Designing a helical minibinder for a hydrogenase maturation protease

This site on a gammaproteobacterial hydrogenase maturation protease poses a mixed chemical problem. Leucine-rich helices lie beside loops that expose aromatic rings, charged groups and bare backbone, so a binder must cover greasy surface without burying polar atoms unpartnered. Nothing was tested in the laboratory: all structures and effects on binding are model predictions.

Target sequence: MVRSAHPTPMSHKSILILGVGSPFGADRLGWQAVAALERQSLAAQFPDLDIRFEQSDRPGSRLLTLLGQADAAIIIDAMRAGLPAGSVRRFAVDELDAESGLMSTHGFGVADALALGQALGGLPGEMVVVGIEMGEGELAVESQAALLELVQGELGRM

Starting binder, a 70-residue design with two helices facing the target: MSEEIKKKFEKEREKILDDMVYYTKKLLKKLKKSDNKEERKELKKLIKKIRRKFQEELKELDEAEEEALK

Predicted complex (target, then binder):
């Protein structure tokens, strides 16, 4: 068994920007958000980071697999917090509560997947969740700008 | 097409079922190895919650399929 006979060249810290959504129903904001962010040349702005963009279906096993491959993650999902449509809000992982309803669904959601990951191990050491308030239609330009600013702030701390 | 829609939803149903079986088995395995009373209690709660959440996801998928087929 060869564990570390020679140091390999170190890659940059790996950051996963993960949009959660569904091909069915109204829950596509996370995917729209990731698509918008992917167009923004974030890798050039943070050359010391290895930034990957992914979209995940609900439910959670693919999400946990993707999270397990990264050093840090920004998870983007729809929320129902009673804010104006398209509002963008940051949550620490310990602020999520599937029973309180902010990010919860009737089915398996991000909060449930994170609880699973905490119990099983393998989650990234740094994680934040970004909620986008549900509304009608596609993600507005103002919301995309707010999302970009928030994500840039998070990436600057990683 | 209606048949393409049904195939997409069938594929998603299989993913949810596979996830439910996979994670339930992993949690049960961890429960069997645990001798800490608090950990065992929390694992039992999590197993029940996770199974309920997967069943709710399956029901939501059924409802979405009905909507898509209208």
């Amino acid at each position: 068994m060869v564990r570390s006979a020679h140091p390999t060249p170190m890659s940059h810290k790996s950051i996963l920007i993960l949009g959660v959504g569904s091909p069915f129903g109204a829950d596509r904001l996370g995917w729209q958000a990731v698509a918008a962010l992917e167009r923004q040349s974030l890798a050039a702005q943070f050359p010391d980071l290895d930034i990957r963009f992914e979209q995940s279906d609900r439910p959670g096993s693919r999400l946990l697999t993707l999270l397990g491959q990264a050093d840090a993650a920004i998870i983007i999902d729809a929320m129902r917090a009673g804010l104006p449509a398209g509002s963008v809000r940051r949550f620490a992982v310990d602020e999520l509560d599937a029973e309180s309803g902010l990010m919860s669904t009737h089915g398996f959601g991000v909060a449930d997947a994170l609880a699973l990951g905490q119990a099983l191990g393998g989650l990234p050491g740094e994680m934040v969740v970004v909620g986008i308030e549900m509304g009608e239609g596609e993600l507005a330009v103002e919301s995309q700008a707010a999302l970009l600013e928030l994500v840039q702030g998070e990436l600057g701390r990683m | 097409m209606s048949e393409e829609i049904k195939k997409k939803f069938e594929k998603e149903r299989e993913k949810i079922l596979d996830d439910m079986v996979y994670y339930t088995k992993k949690l049960l395995k961890k429960l069997k190895k645990s001798d800490n009373k608090e950990e065992r209690k929390e694992l039992k709660k999590l197993i029940k919650k996770i199974r309920r959440k997967f069943q709710e996801e399956l029901k939501e998928l059924d409802e979405a399929e009905e909507e898509a087929l209208k």

Mutations always refer to the binder.

1. The first design carried E12Y/D19L. Binder Glu12 lay against target Phe24, near the like charge of Asp57, while binder Asp19 hydrogen-bonded to target Ser61. Predicted affinity was higher than at the start, and both mutations were kept. Tyr12 covered target Pro23 and Phe24 and bonded to the Arg58 backbone; Leu19 merely touched Ser61. Replacing a repelled acid with a ring plausibly outweighed the lost hydrogen bonds.

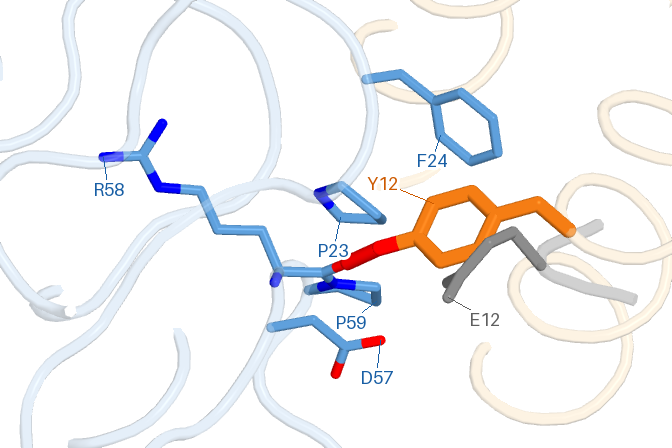
E12Y beside target Pro23, Phe24 and Asp57 to Pro59, with the old side chain gray, the new one orange and the target blue. Dashes in these pictures mark polar contacts in a single prediction; the text counts only contacts that most of the models share.

2. Y23W/K30R changed binder Tyr23, which rested on target Leu64, Leu116 and Leu120, and Lys30, which bonded to the backbone of target Ala119. Predicted affinity fell, so the pair was dropped. Trp23 kept the leucines and added target Ser61, and Arg30 kept the backbone bond. The contacts offer little explanation, though tryptophan may have been too bulky.

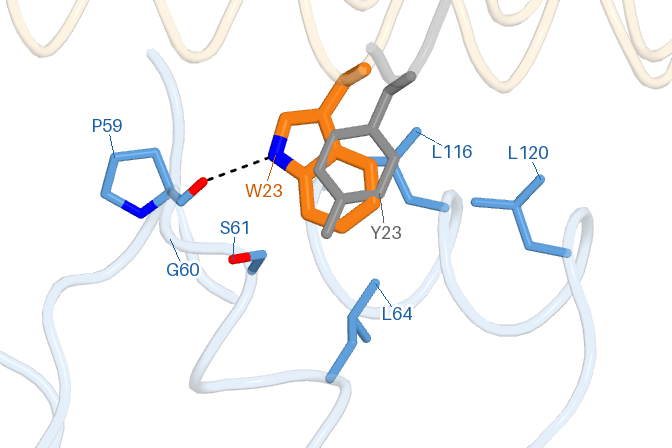
Y23W with target Ser61, Leu64, Leu116 and Leu120.

3. In L19D/I50V, binder Leu19 had touched target Ser61, and Ile50 had met target Phe108, Asp112 and Leu116. Predicted affinity was essentially unchanged, and neither mutation was adopted. Asp19 regained its Ser61 bonds and formed a salt bridge with target Arg58, while Val50 only grazed Phe108. A polar gain may have offset lost packing.

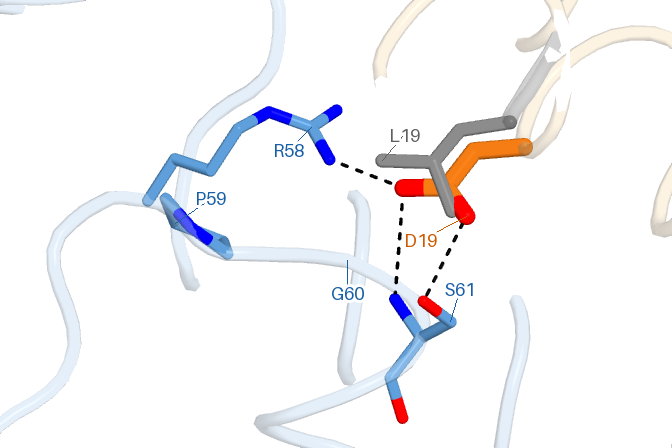
L19D with target Arg58 to Ser61.

4. Y23F/L46E altered binder Tyr23, on the three target leucines, and Leu46, against target Ala115. Predicted affinity was far lower, and the pair was discarded. No reliable binding arrangement emerged. Placing an acid against nonpolar surface is a likely cost, but removing the tyrosine hydroxyl may also have mattered.

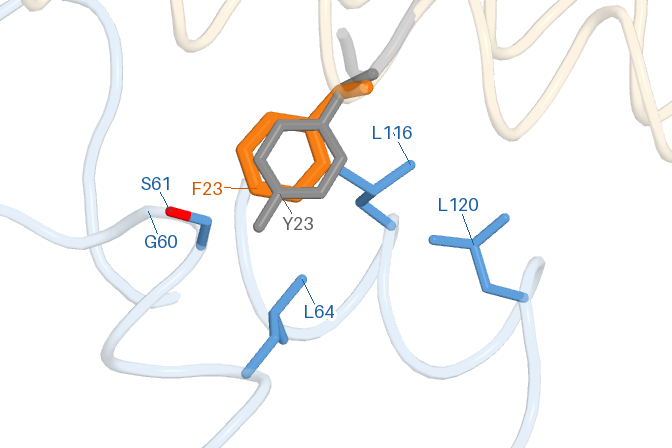
Y23F near target Ser61, Leu64, Leu116 and Leu120.

5. L46F/A64H replaced binder Leu46, which touched target Ala115, and Ala64, which had no consistent partner. Predicted affinity rose, making this the best design so far. Phe46 spanned target Ala115, Leu116 and Ala119, and His64 reached target Phe24. Both rings extended the covered surface, so either could have supplied the gain.

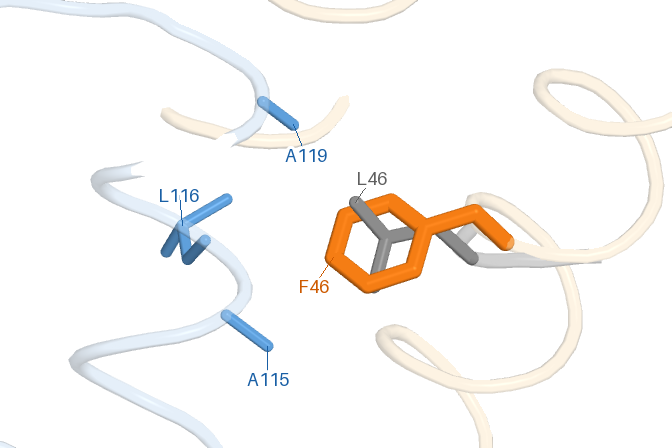
L46F with target Ala115, Leu116 and Ala119.

6. Y23M/H64W exchanged binder Tyr23, on the target's leucine patch, and His64, beside target Phe24. The design had much lower predicted affinity and was set aside. The model could not place the binder with confidence. Flexible methionine may have filled the patch poorly, or tryptophan may have crowded Phe24.

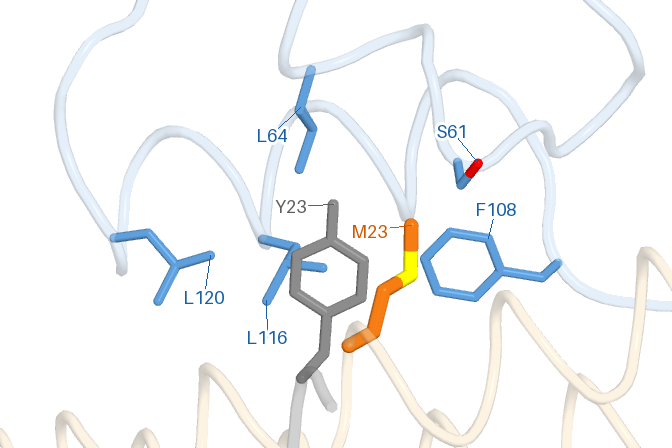
Y23M near target Leu64, Phe108, Leu116 and Leu120.

7. Before L19E/E57S, binder Leu19 touched target Ser61, and binder Glu57 met target Pro59 and bonded to the Phe108 backbone. Predicted affinity was higher, and this became the best design so far. Glu19 hydrogen-bonded to the backbone of target Gly60 and Arg62, Ser57 preserved the Phe108 bond, and binder Tyr22 gained contact with Arg62. Glutamate probably suited the loop's exposed amides, although the smaller serine may have helped too.

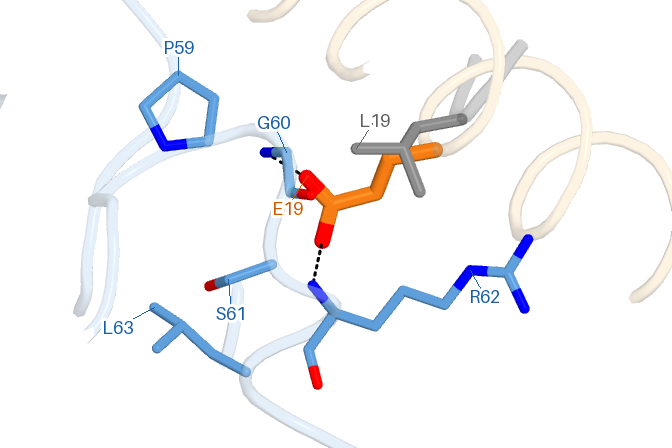
L19E with target Pro59 to Leu63.

8. E4Q/F54M changed binder Glu4, which had no lasting target contact, and Phe54, which leaned on target Phe108. With predicted affinity lower, neither was retained. Gln4 stayed clear of the target and Met54 still touched Phe108, suggesting that a flexible chain was a poorer partner for that ring than another aromatic.

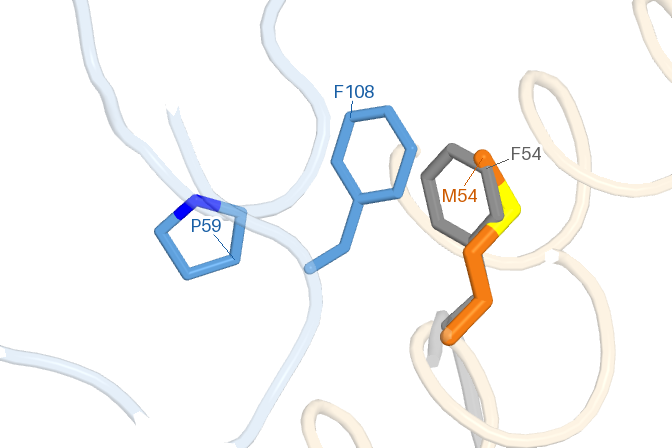
F54M with target Pro59 and Phe108.

9. Y22Q/L61I replaced binder Tyr22, against target Arg62, and binder Leu61, against target Phe24. Predicted affinity declined, and the pair was rejected. Neither new side chain held a contact, and binder Glu19 lost its bond to target Gly60. Either vacated surface could account for the decline.

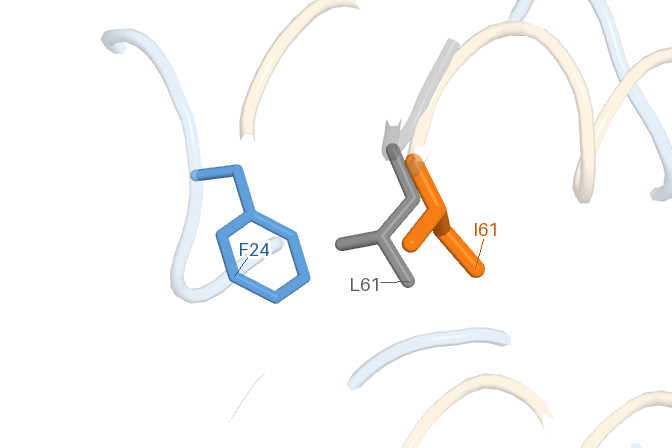
L61I with target Phe24.

10. E19D/L27F involved binder Glu19, bonded to target Gly60 and Arg62, and Leu27, on target Leu116 and Leu120. Predicted affinity dropped steeply, so both were abandoned. Asp19 bonded to target Ser61 instead, and Phe27 added target Ala119. The shorter acid apparently could not reach the same backbone groups, and the larger ring may have shifted the binder helix.

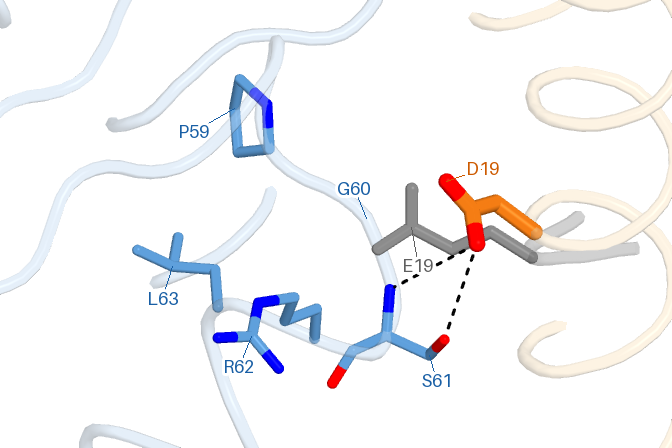
E19D with target Pro59 to Leu63.

11. K15H/Y22W changed binder Lys15, which formed a salt bridge with target Asp57 and touched Gly60, and Tyr22, on target Arg62. The result was far lower predicted affinity, and neither was kept. His15 offered Asp57 only a hydrogen bond, Trp22 moved to target Ser61 and Leu64, and binder Glu19 lost its Gly60 bond. Weaker charge pairing and a disturbed grip on the loop probably both counted.

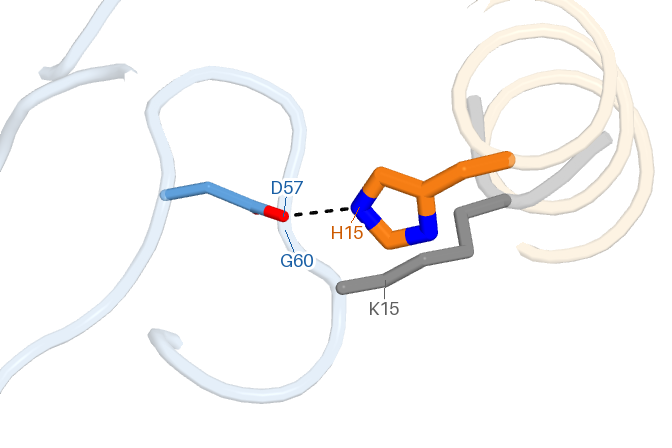
K15H with target Asp57 and Gly60.

12. E19R/E56H replaced binder Glu19, bonded to the target's Gly60 and Arg62 backbone, and Glu56, against target His106. Predicted affinity was lower, and the design was dropped. His56 kept its neighbor, but Arg19 only touched target Ser61. A positive side chain seems ill-suited to backbone amides beside an arginine.

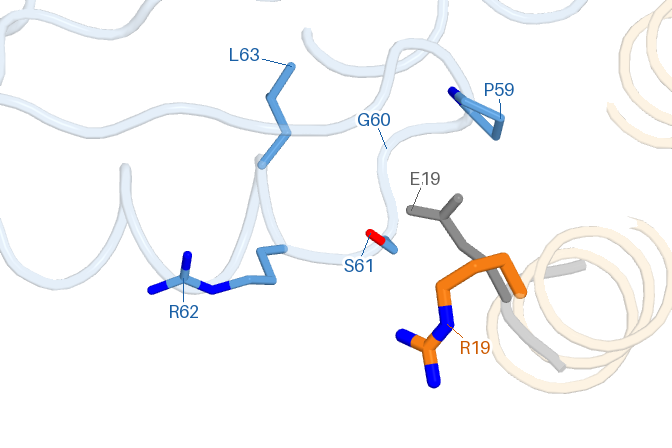
E19R with target Pro59 to Leu63.

13. In L27V/F54R, binder Leu27 had covered target Leu116 and Leu120, and Phe54 had met target Phe108. A large fall in predicted affinity ruled the pair out. Val27 reached only Leu116, Arg54 found no stable partner, and binder Lys30 let go of target Ala119. Both mutations thinned the hydrophobic contact, the likely cause.

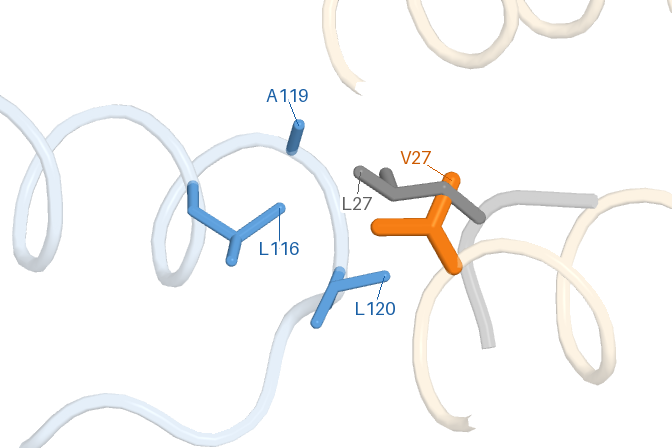
L27V with target Leu116, Ala119 and Leu120.

14. E19K/E56Q altered binder Glu19, which held the target backbone at Gly60 and Arg62, and Glu56, beside target His106. Predicted affinity went down, and neither was carried forward. Lys19 merely touched target Ser61, while Gln56 met target His106 and Gly107. New bonds from binder Lys53 and Glu60 to the His106 backbone apparently did not compensate for losing the acid at 19.

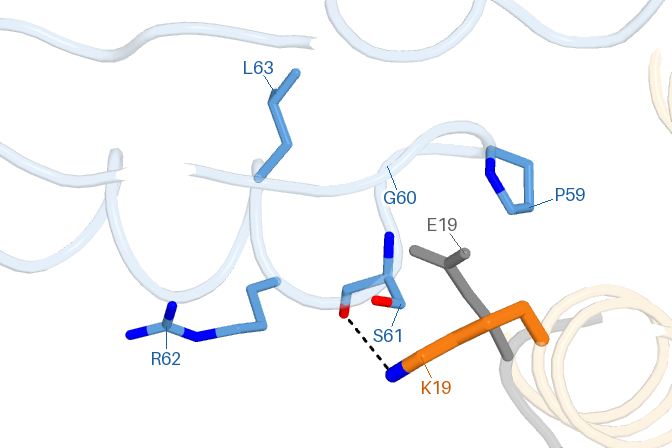
E19K with target Pro59 to Leu63.

15. Y12F/Y22N changed binder Tyr12, which touched target Pro23, Phe24 and Asp57 and now bonded to the Pro59 backbone, and Tyr22, on target Arg62. Predicted affinity was much lower, and both were discarded. Phe12 contacted the same region without the hydrogen bond, Asn22 had no partner, and binder Glu19 lost its backbone bonds. The tyrosines may have helped hold the loop in place.

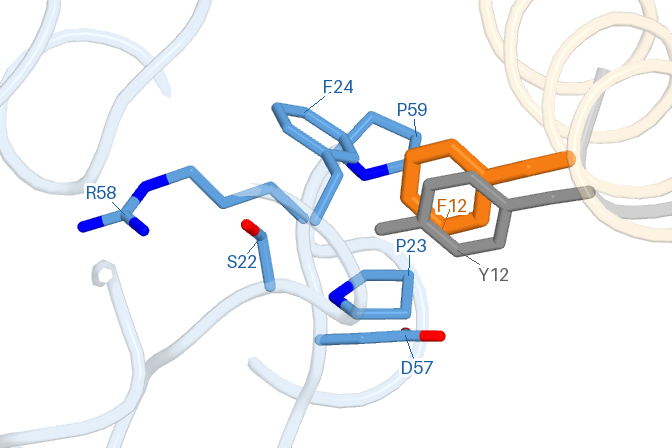
Y12F with target Ser22 to Phe24 and Asp57 to Pro59.

16. Y22D/E56S replaced binder Tyr22, on target Arg62, and Glu56, on target His106. Predicted affinity held about level, and the best design so far was retained. Asp22 formed a salt bridge with Arg62, and Ser56 bonded to the His106 backbone. Charge pairing may have substituted for the ring's contact.

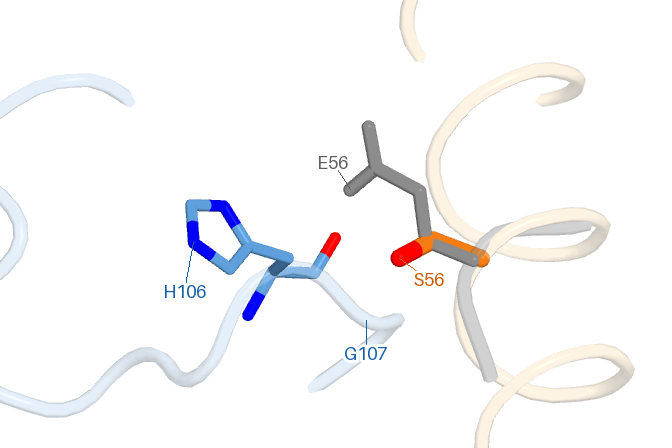
E56S with target His106 and Gly107.

Design 7 was the best overall, differing from the start by E12Y/D19E/L46F/E57S/A64H. Its predicted affinity was far higher than the starting binder's, and its interface was modelled with confidence.

Final sequence: MSEEIKKKFEKYREKILDEMVYYTKKLLKKLKKSDNKEERKELKKFIKKIRRKFQESLKELDEHEEEALK

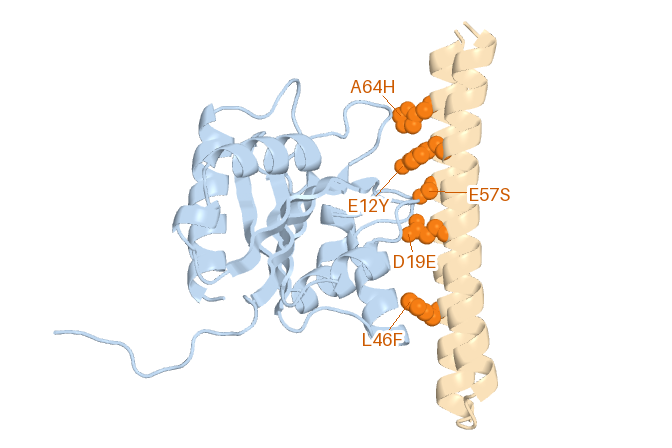
The final complex, with the target pale blue, the binder pale orange and side chains that differ from the start as orange spheres.

Because mutations came in pairs, preferences at single positions remain inferences. Against target Leu64, Leu116, Leu120 and the nearby alanines, the predictions favor binder Tyr23, Leu27, Phe46 and Ile50. They also favor an aromatic at binder 54 against target Phe108, and binder Tyr12, Leu61 and His64 around target Phe24.

Along the target loop from Asp57 to Arg62, the predictions favor a tyrosine hydroxyl at binder 12, lysine at 15 for the salt bridge, glutamate at 19 for the backbone, and a partner for Arg62 at 22, either tyrosine or possibly aspartate. Binder Lys30, Lys53 and Ser57 supply further bonds to the target backbone, with Lys53 also pairing with target Asp112. The changes to avoid, judging by these predictions, are a positive charge at binder 19, a charge at 46 or 54, replacing Tyr23, resizing Leu27, and any residue at 22 that loses contact with target Arg62.